Side-chain substitutions in a minibinder against a bacterial DUF4145 protein

The starting design was a 63-residue minibinder with an acidic opening stretch and two helices joined by a loop. Its target was a bacterial DUF4145 domain-containing protein, of which the sequence here may be a single domain. How the binder sat on this target was uncertain, because the prediction gave it no reliable placement.

Target sequence: MALNDEIITQIDEILGRYKTLRSRSKWSDLSDLNDTGEPTAILTLICDTVKRFAPPRSQYSESVSRLLQEYGPDGCGAITPAMGVLSALRDAYSSGYSRRFAELVHAELFSDFLEMSEYLLSEGFKDPAAVIIGSVLEEHLRQLCVKNSIDINAPSGKPKKADQLNADLAGQGVYSKLDQKSVTGWLDLRNRAAHGKHNEYTMEQVTILLTSVQNFMTRIPA

Starting binder sequence: MRLDDDDDDDDDEDYREVMEALRRNFRALRERFKGRSPTTQELIREVFEAFERALEREFEARR

Folding the sequences together gives this model.
Amino acid sequence: MALNDEIITQIDEILGRYKTLRSRSKWSDLSDLNDTGEPTAILTLICDTVKRFAPPRSQYSESVSRLLQEYGPDGCGAITPAMGVLSALRDAYSSGYSRRFAELVHAELFSDFLEMSEYLLSEGFKDPAAVIIGSVLEEHLRQLCVKNSIDINAPSGKPKKADQLNADLAGQGVYSKLDQKSVTGWLDLRNRAAHGKHNEYTMEQVTILLTSVQNFMTRIPA
Amino acid sequence: MRLDDDDDDDDDEDYREVMEALRRNFRALRERFKGRSPTTQELIREVFEAFERALEREFEARR
């Protein structure tokens, strides 16, 4: 549950802010506080928080979008159902169901990193692009290990290196030995970039690395 | 794809603009994922640091 504790804490802060406002209000939609702007502020926080922590197109995100469309961003009538959505999201995280949400959040982050690497390549910067791509690949391997109940730490307590994660995943049959060889090659290119060996590879090889890692992650989702 | 080969100052300004744009993107990512798990925050930090080192090395190699 350590993975989700900060998310739960932020949600609980918002729930607590609502409770404080509710104690000063006659109505659950806080409509008697409209002159202060506080109902609009808490509605904005609730909806923003659901959009940050729920997967896109999830029932959570869709419900919030419908409420904002139906009531408007200042519509107090949305507060009570939006609080319900936030509470349901909180319960999903606290129950451990949230592993799927964490996977979708990481996929969104990885997409952003890979877009950054594509921009770097378009500007002629192959070394930082290769490093970003390799970092995304390594974390994808780590998430695959977690998904498949493979230890990500060595017996010493130190994190396993990317080559060990790769070997363990192939050994468990998460992907083929041919895939293992491909991943080994991709990690080797990242290591050369990270050590400043930029004369040992080309822009074209990094472009292929980007496409290869993208296809691999799509075929073998974490 | 053509570098302007008549002015090192123009090349330096282009690199600074790329560097600043990416720094803004990483700051925006940190803000967007603020409150996510410590593992997610650690990943963003590690990628940002690795990116800065690699970009700085390539920028210096072009000078």

Every structure and effect described here came from a computer prediction of the interface, and none was measured. Each candidate was made from, and compared with, the best design so far, called the template. All substitutions were in the binder, and the starting design was the first template.

1. The Leu22His+Arg32Tyr+Arg62Ile candidate looked like a weaker binder than the template in the prediction. It put two rings on the first helix and exchanged a charge for a branched hydrocarbon near the end of the second. Neither design could be placed reliably on the target, and the loss could not be assigned to any one substitution. The template was kept.

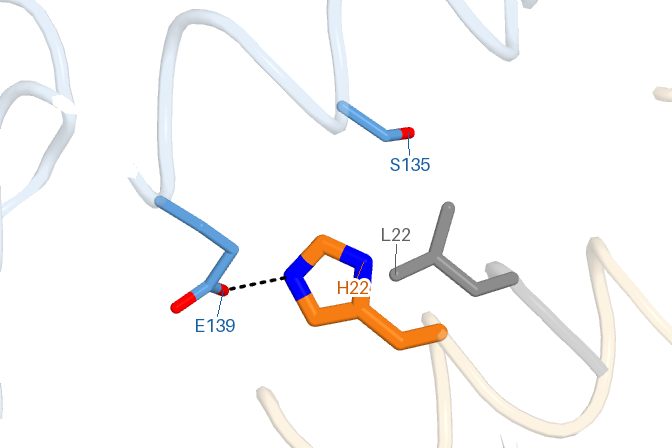
Leu22His near target Ser135 and Glu139, with the old binder laid onto the new pose, the old side chain gray, the new one orange and target residues blue. Throughout, dashed lines are the polar contacts of just the one model drawn; the text follows the consensus of the predictions, so the two can differ.

2. Incorporating Leu43Tyr left predicted affinity about the same. This second-helix position appeared to tolerate a larger, aromatic side chain with a hydroxyl group, although its contacts were unresolved both before and after. The substitution was not carried forward.

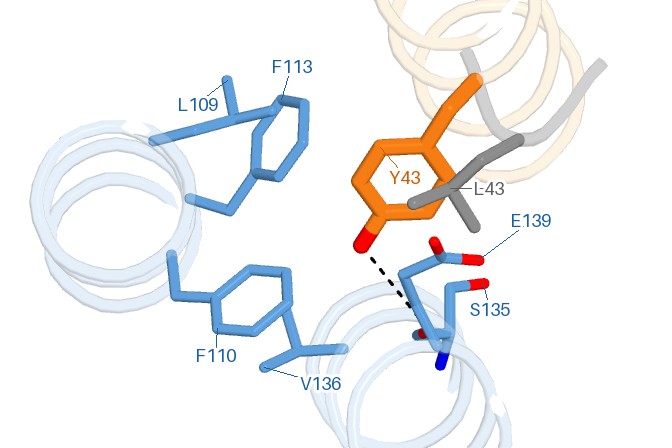
Leu43Tyr with target Leu109, Phe110, Phe113, Ser135, Val136 and Glu139.

3. With Arg32Ile, predicted binding went down. A long, positively charged side chain on the first helix gave way to a short, nonpolar one that cannot form salt bridges. The lost charge or reach may have mattered, but there was no dependable pose against which to check that inference. The template retained Arg32.

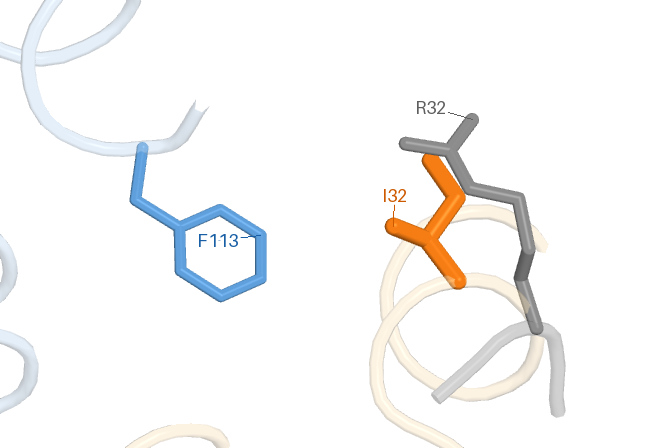
Arg32Ile with target Phe113, the old binder superimposed on the new pose.

4. Leu29Arg+Phe33Ile+Thr40Ser amounted to a downgrade in modelled binding. The first helix gained a charge in place of leucine and lost an aromatic ring, while the second lost a methyl group. Positions 29 and 33 lie about one turn apart, so their substitutions may have disrupted a shared hydrophobic face. No trustworthy contacts separated the three effects, and the candidate was set aside.

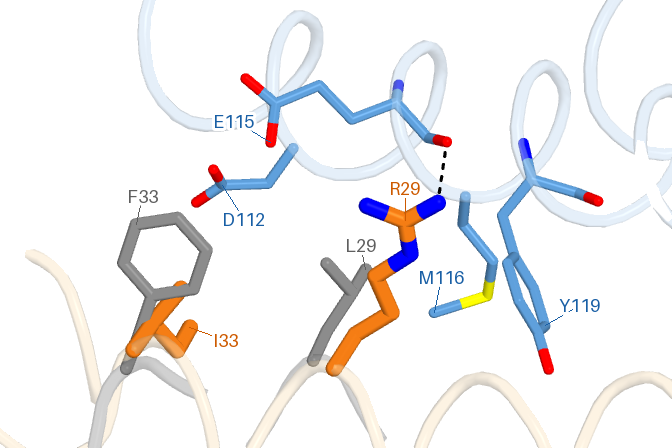
Leu29Arg and Phe33Ile with target Asp112, Glu115, Met116 and Tyr119, the old binder laid onto the new pose.

5. The binder next received Val18Thr+Leu29Ser+Arg57Gln, and the computed outcome was a decline. Two hydrophobic side chains on the first helix became small and polar, and the second helix lost a positive charge. Leu29 had now been replaced in two weaker candidates, which suggested a use for its hydrocarbon, though neither tested it alone or settled into a clear pose. The template stood.

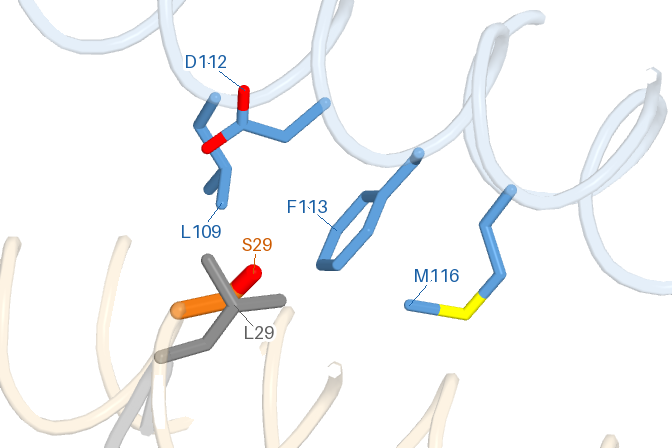
Leu29Ser with target Leu109, Asp112, Phe113 and Met116.

6. The Glu58Gln candidate was predicted to bind neither better nor worse than the template. Whereas Glu58 had no assignable contacts, this candidate could be placed on the target. Gln58, on the second helix, hydrogen-bonded to the backbone of target Gly124, Lys126 and Asp127 and lay against Phe125, Asp127 and Pro128. A neutral amide can both donate and accept hydrogen bonds, which plausibly suited exposed backbone beside an acidic residue. These contacts brought no clear predicted gain, however, and the template kept Glu58.

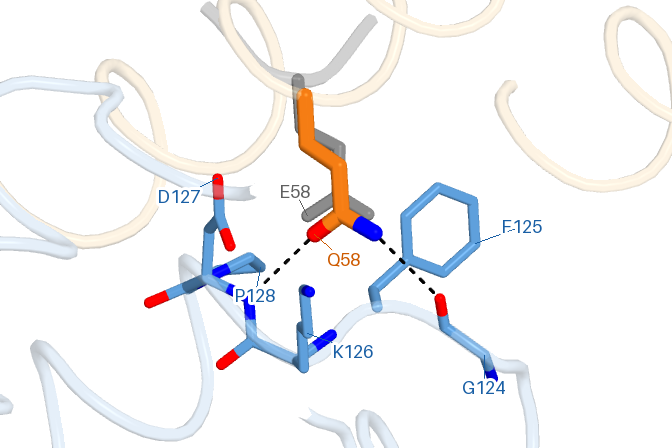
Glu58Gln with the target segment from Gly124 to Pro128.

7. Incorporating Ile44Phe reduced predicted affinity. The second-helix side chain remained hydrophobic but became a larger, flat ring. Shape may therefore have mattered here, although the placement was too uncertain to reveal any clash. The substitution was dropped.

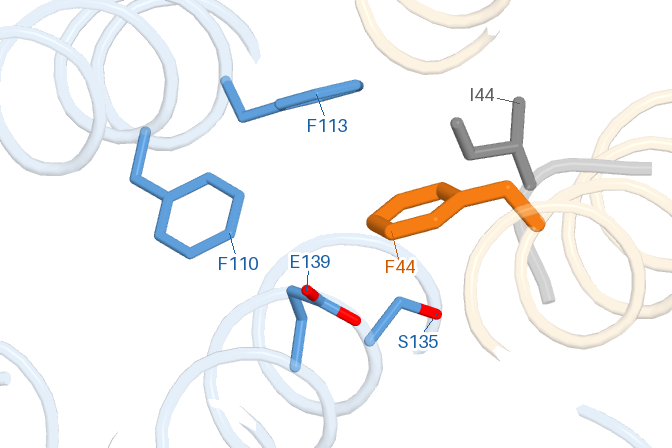
Ile44Phe with target Phe110, Phe113, Ser135 and Glu139, the old binder overlaid on the new pose.

8. With Gly35Asn, modelled binding stayed about where it was. Position 35 lay in the loop between the binder's helices, and asparagine can adopt some of the turn conformations that glycine favors. That may explain the tolerance, but neither residue had contacts that could be established. The template was unchanged.

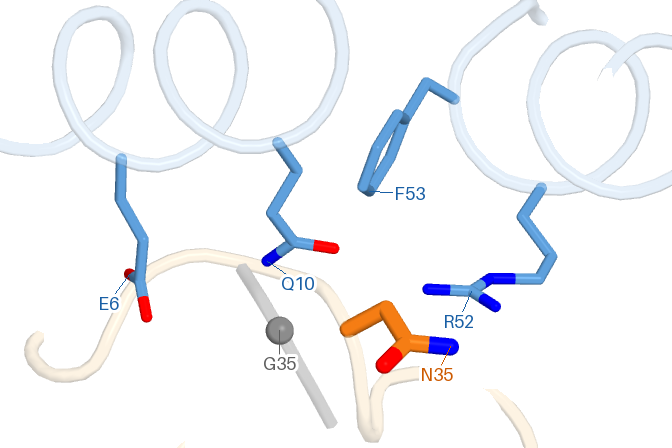
Gly35Asn with target Glu6, Gln10, Arg52 and Phe53.

9. Arg32Tyr, this time alone, was a downgrade to predicted binding and was not kept. Again the binder had no settled position. Since both tyrosine and isoleucine fared worse than arginine, its charge or flexible reach seemed the likely asset. The result also meant that the decline in the first candidate need not have involved Leu22His or Arg62Ile.

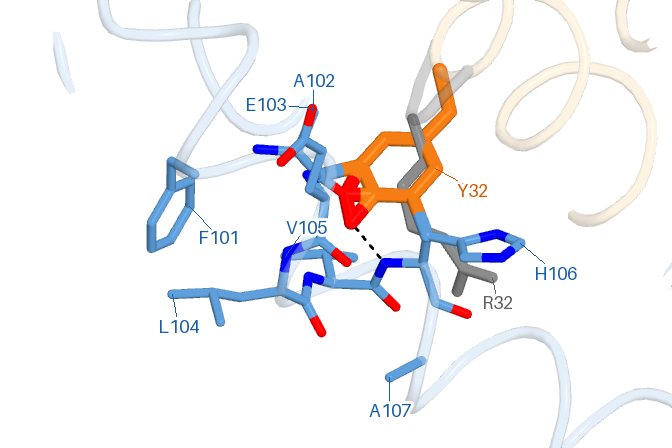
Arg32Tyr with the target segment from Phe101 to Ala107, the old binder laid onto the new pose.

10. Ala50Met was introduced into the second helix, and the outcome was a decline in computed binding. Replacing a methyl group with a long side chain could have crowded either the target or the binder's other helix. No reliable contacts were available to explain the loss, and Ala50 stayed.

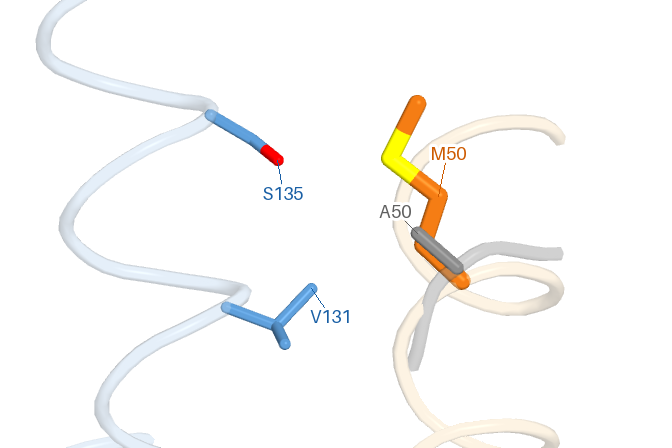
Ala50Met with target Val131 and Ser135.

11. The Ile44Leu candidate looked like a poorer binder than the template when modelled. Leucine has the same atoms as isoleucine but branches one carbon farther from the backbone. Together with Ile44Phe, this suggested that hydrophobicity alone did not satisfy position 44, though the packing itself remained undefined. Isoleucine was retained.

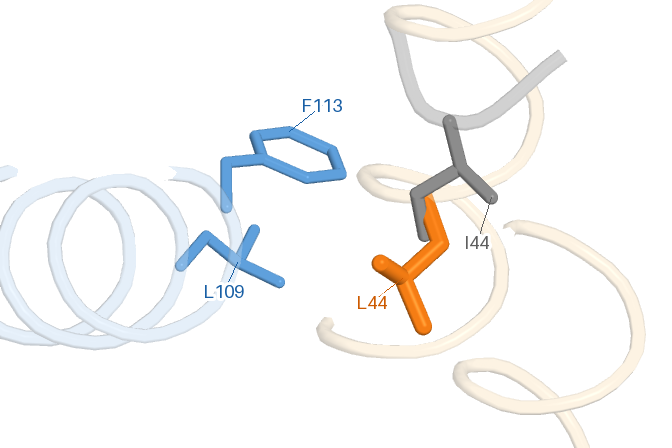
Ile44Leu with target Leu109 and Phe113.

12. Incorporating Leu29Tyr+Pro38Arg+Ile44Val lowered expected affinity. The candidate enlarged a first-helix side chain, replaced the rigid proline at the start of the second helix with a charged residue, and shortened position 44 by one carbon. Any of these could have contributed, and no dependable pose distinguished among them. None was carried forward.

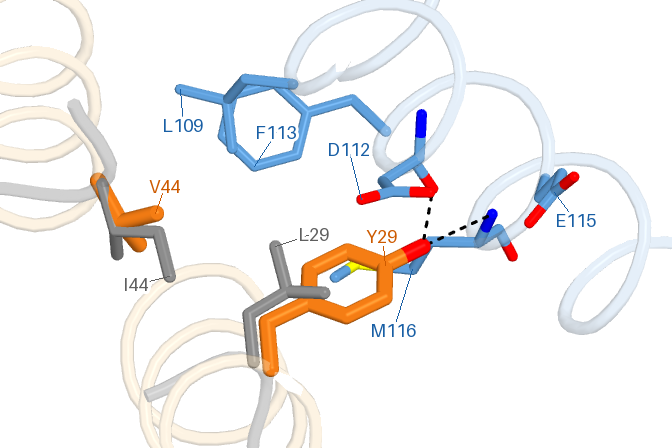
Leu29Tyr and Ile44Val with target Leu109, Asp112, Phe113, Glu115 and Met116, the old binder superimposed on the new pose.

13. With Leu43Tyr+Ile44Thr+Glu58Asn, all on the second helix, predicted binding fell. The contacts could not be resolved. Leu43Tyr had been neutral alone, whereas every earlier change at position 44 had accompanied a loss, making the polar threonine a reasonable suspect. Neither it nor Asn58 was tested separately, however. The starting design remained the template.

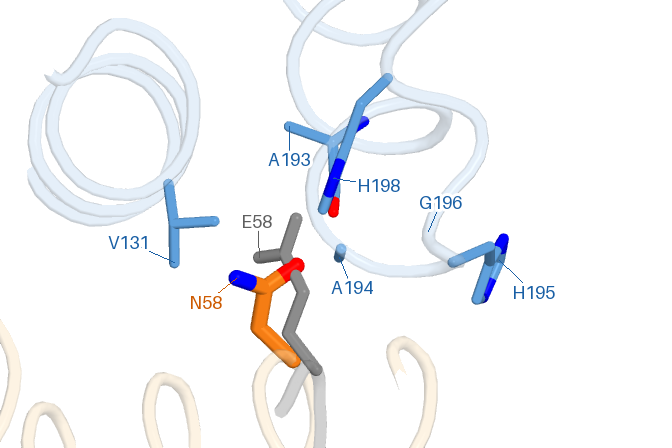
Glu58Asn with target Val131, Ala193 to Gly196 and His198, the old binder overlaid on the new pose.

14. Leu22Met was a large upgrade to predicted binding. With Leu22 the binder had lacked a defined position; now it had one, with Met22 on the first helix nestled against target Met116, Tyr119 and Leu120. Methionine is nonpolar like leucine but longer, unbranched and more flexible, so it probably conformed better to this hydrophobic patch on a target helix. As the only substitution, it could be credited with the gain, and the candidate became the template.

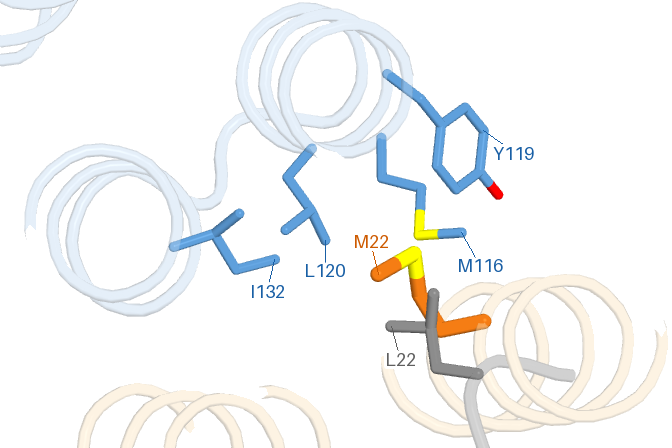
Leu22Met with target Met116, Tyr119, Leu120 and Ile132.

15. Glu13Arg+Asp14Arg+Glu17Arg was added to the Met22 template, and the predicted outcome was an improvement. All three substitutions reversed negative charges on the first helix. Binder Glu17 had only grazed target Tyr119, whereas Arg17 formed a salt bridge with target Glu123. Binder Asp14 had lacked a persistent partner, whereas Arg14 hydrogen-bonded to the backbone of that same glutamate. Position 13 made no lasting target contact in either form. Long, positive side chains probably suited this acidic spot better, although the gain belonged to the three substitutions as a set. All were kept.

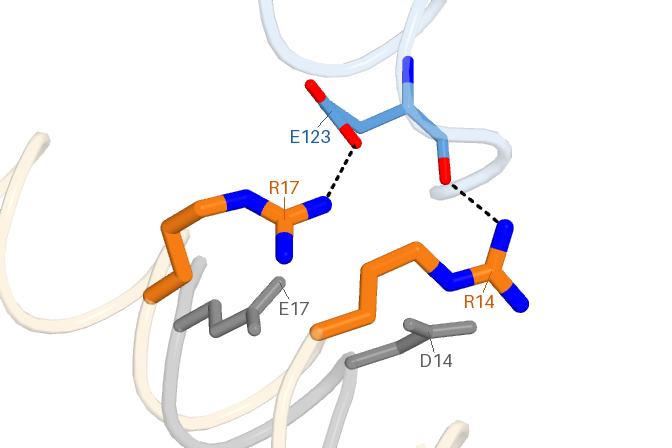
Asp14Arg and Glu17Arg with target Glu123.

The best design overall carried Glu13Arg+Asp14Arg+Glu17Arg+Leu22Met. It was predicted to bind far better than the starting design, and its interface was modelled with confidence.

Final binder sequence: MRLDDDDDDDDDRRYRRVMEAMRRNFRALRERFKGRSPTTQELIREVFEAFERALEREFEARR

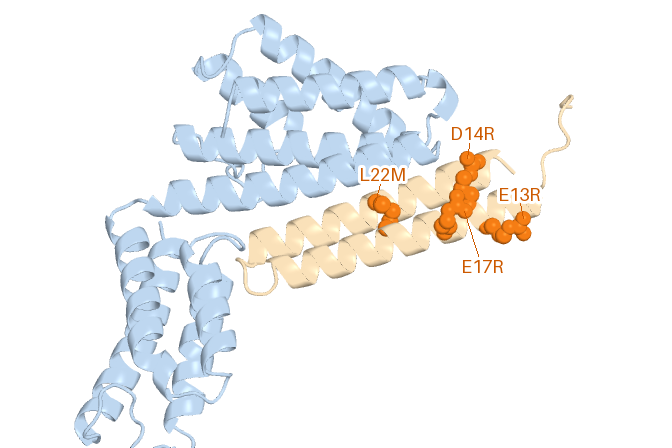
The whole final complex, with the target pale blue, the binder pale orange and side chains that differ from the start as orange spheres.

The predictions favored a hydrophobic face built from both binder helices. On the first, flexible Met22 met the patch formed by target Met116, Tyr119 and Leu120, flanked by binder Val18 and Ala21 against Tyr119. Binder Phe26, Leu29 and Phe33 continued the strip along target Met116, Phe113, Leu109 and Val105. On the second helix, Leu43, Ile44 and Val47 together covered target Leu109, Phe113 and Ile132, while binder Phe51, Ala54 and Leu55 gathered around target Pro128. Several of these positions were never varied, so their roles rested on the modelled contacts alone.

Around that core, the predictions favored arginine opposite target acids: binder Arg14 and Arg17 at Glu123, and binder Arg32 in salt bridges with Glu108 and Asp112. Those bridges offered a plausible, retrospective reason why neither isoleucine nor tyrosine served at position 32. Binder Arg36, Arg57, Glu58 and Arg62 added hydrogen bonds to the target backbone, although Glu58 also lay close to the like charge of target Asp127.

The limits on substitution were all found in the uncertainly placed starting design, and so deserved some caution. Tyrosine at 43, asparagine at 35 and glutamine at 58 were tolerated without benefit. The predictions disfavored uncharged replacements for Arg32, leucine or phenylalanine for Ile44, and methionine for Ala50; less certainly, they disfavored replacing Leu29, which was changed only in combinations. What they favored was a closely fitted nonpolar face with methionine at position 22, bordered by long, positive side chains where the target presented negative charge.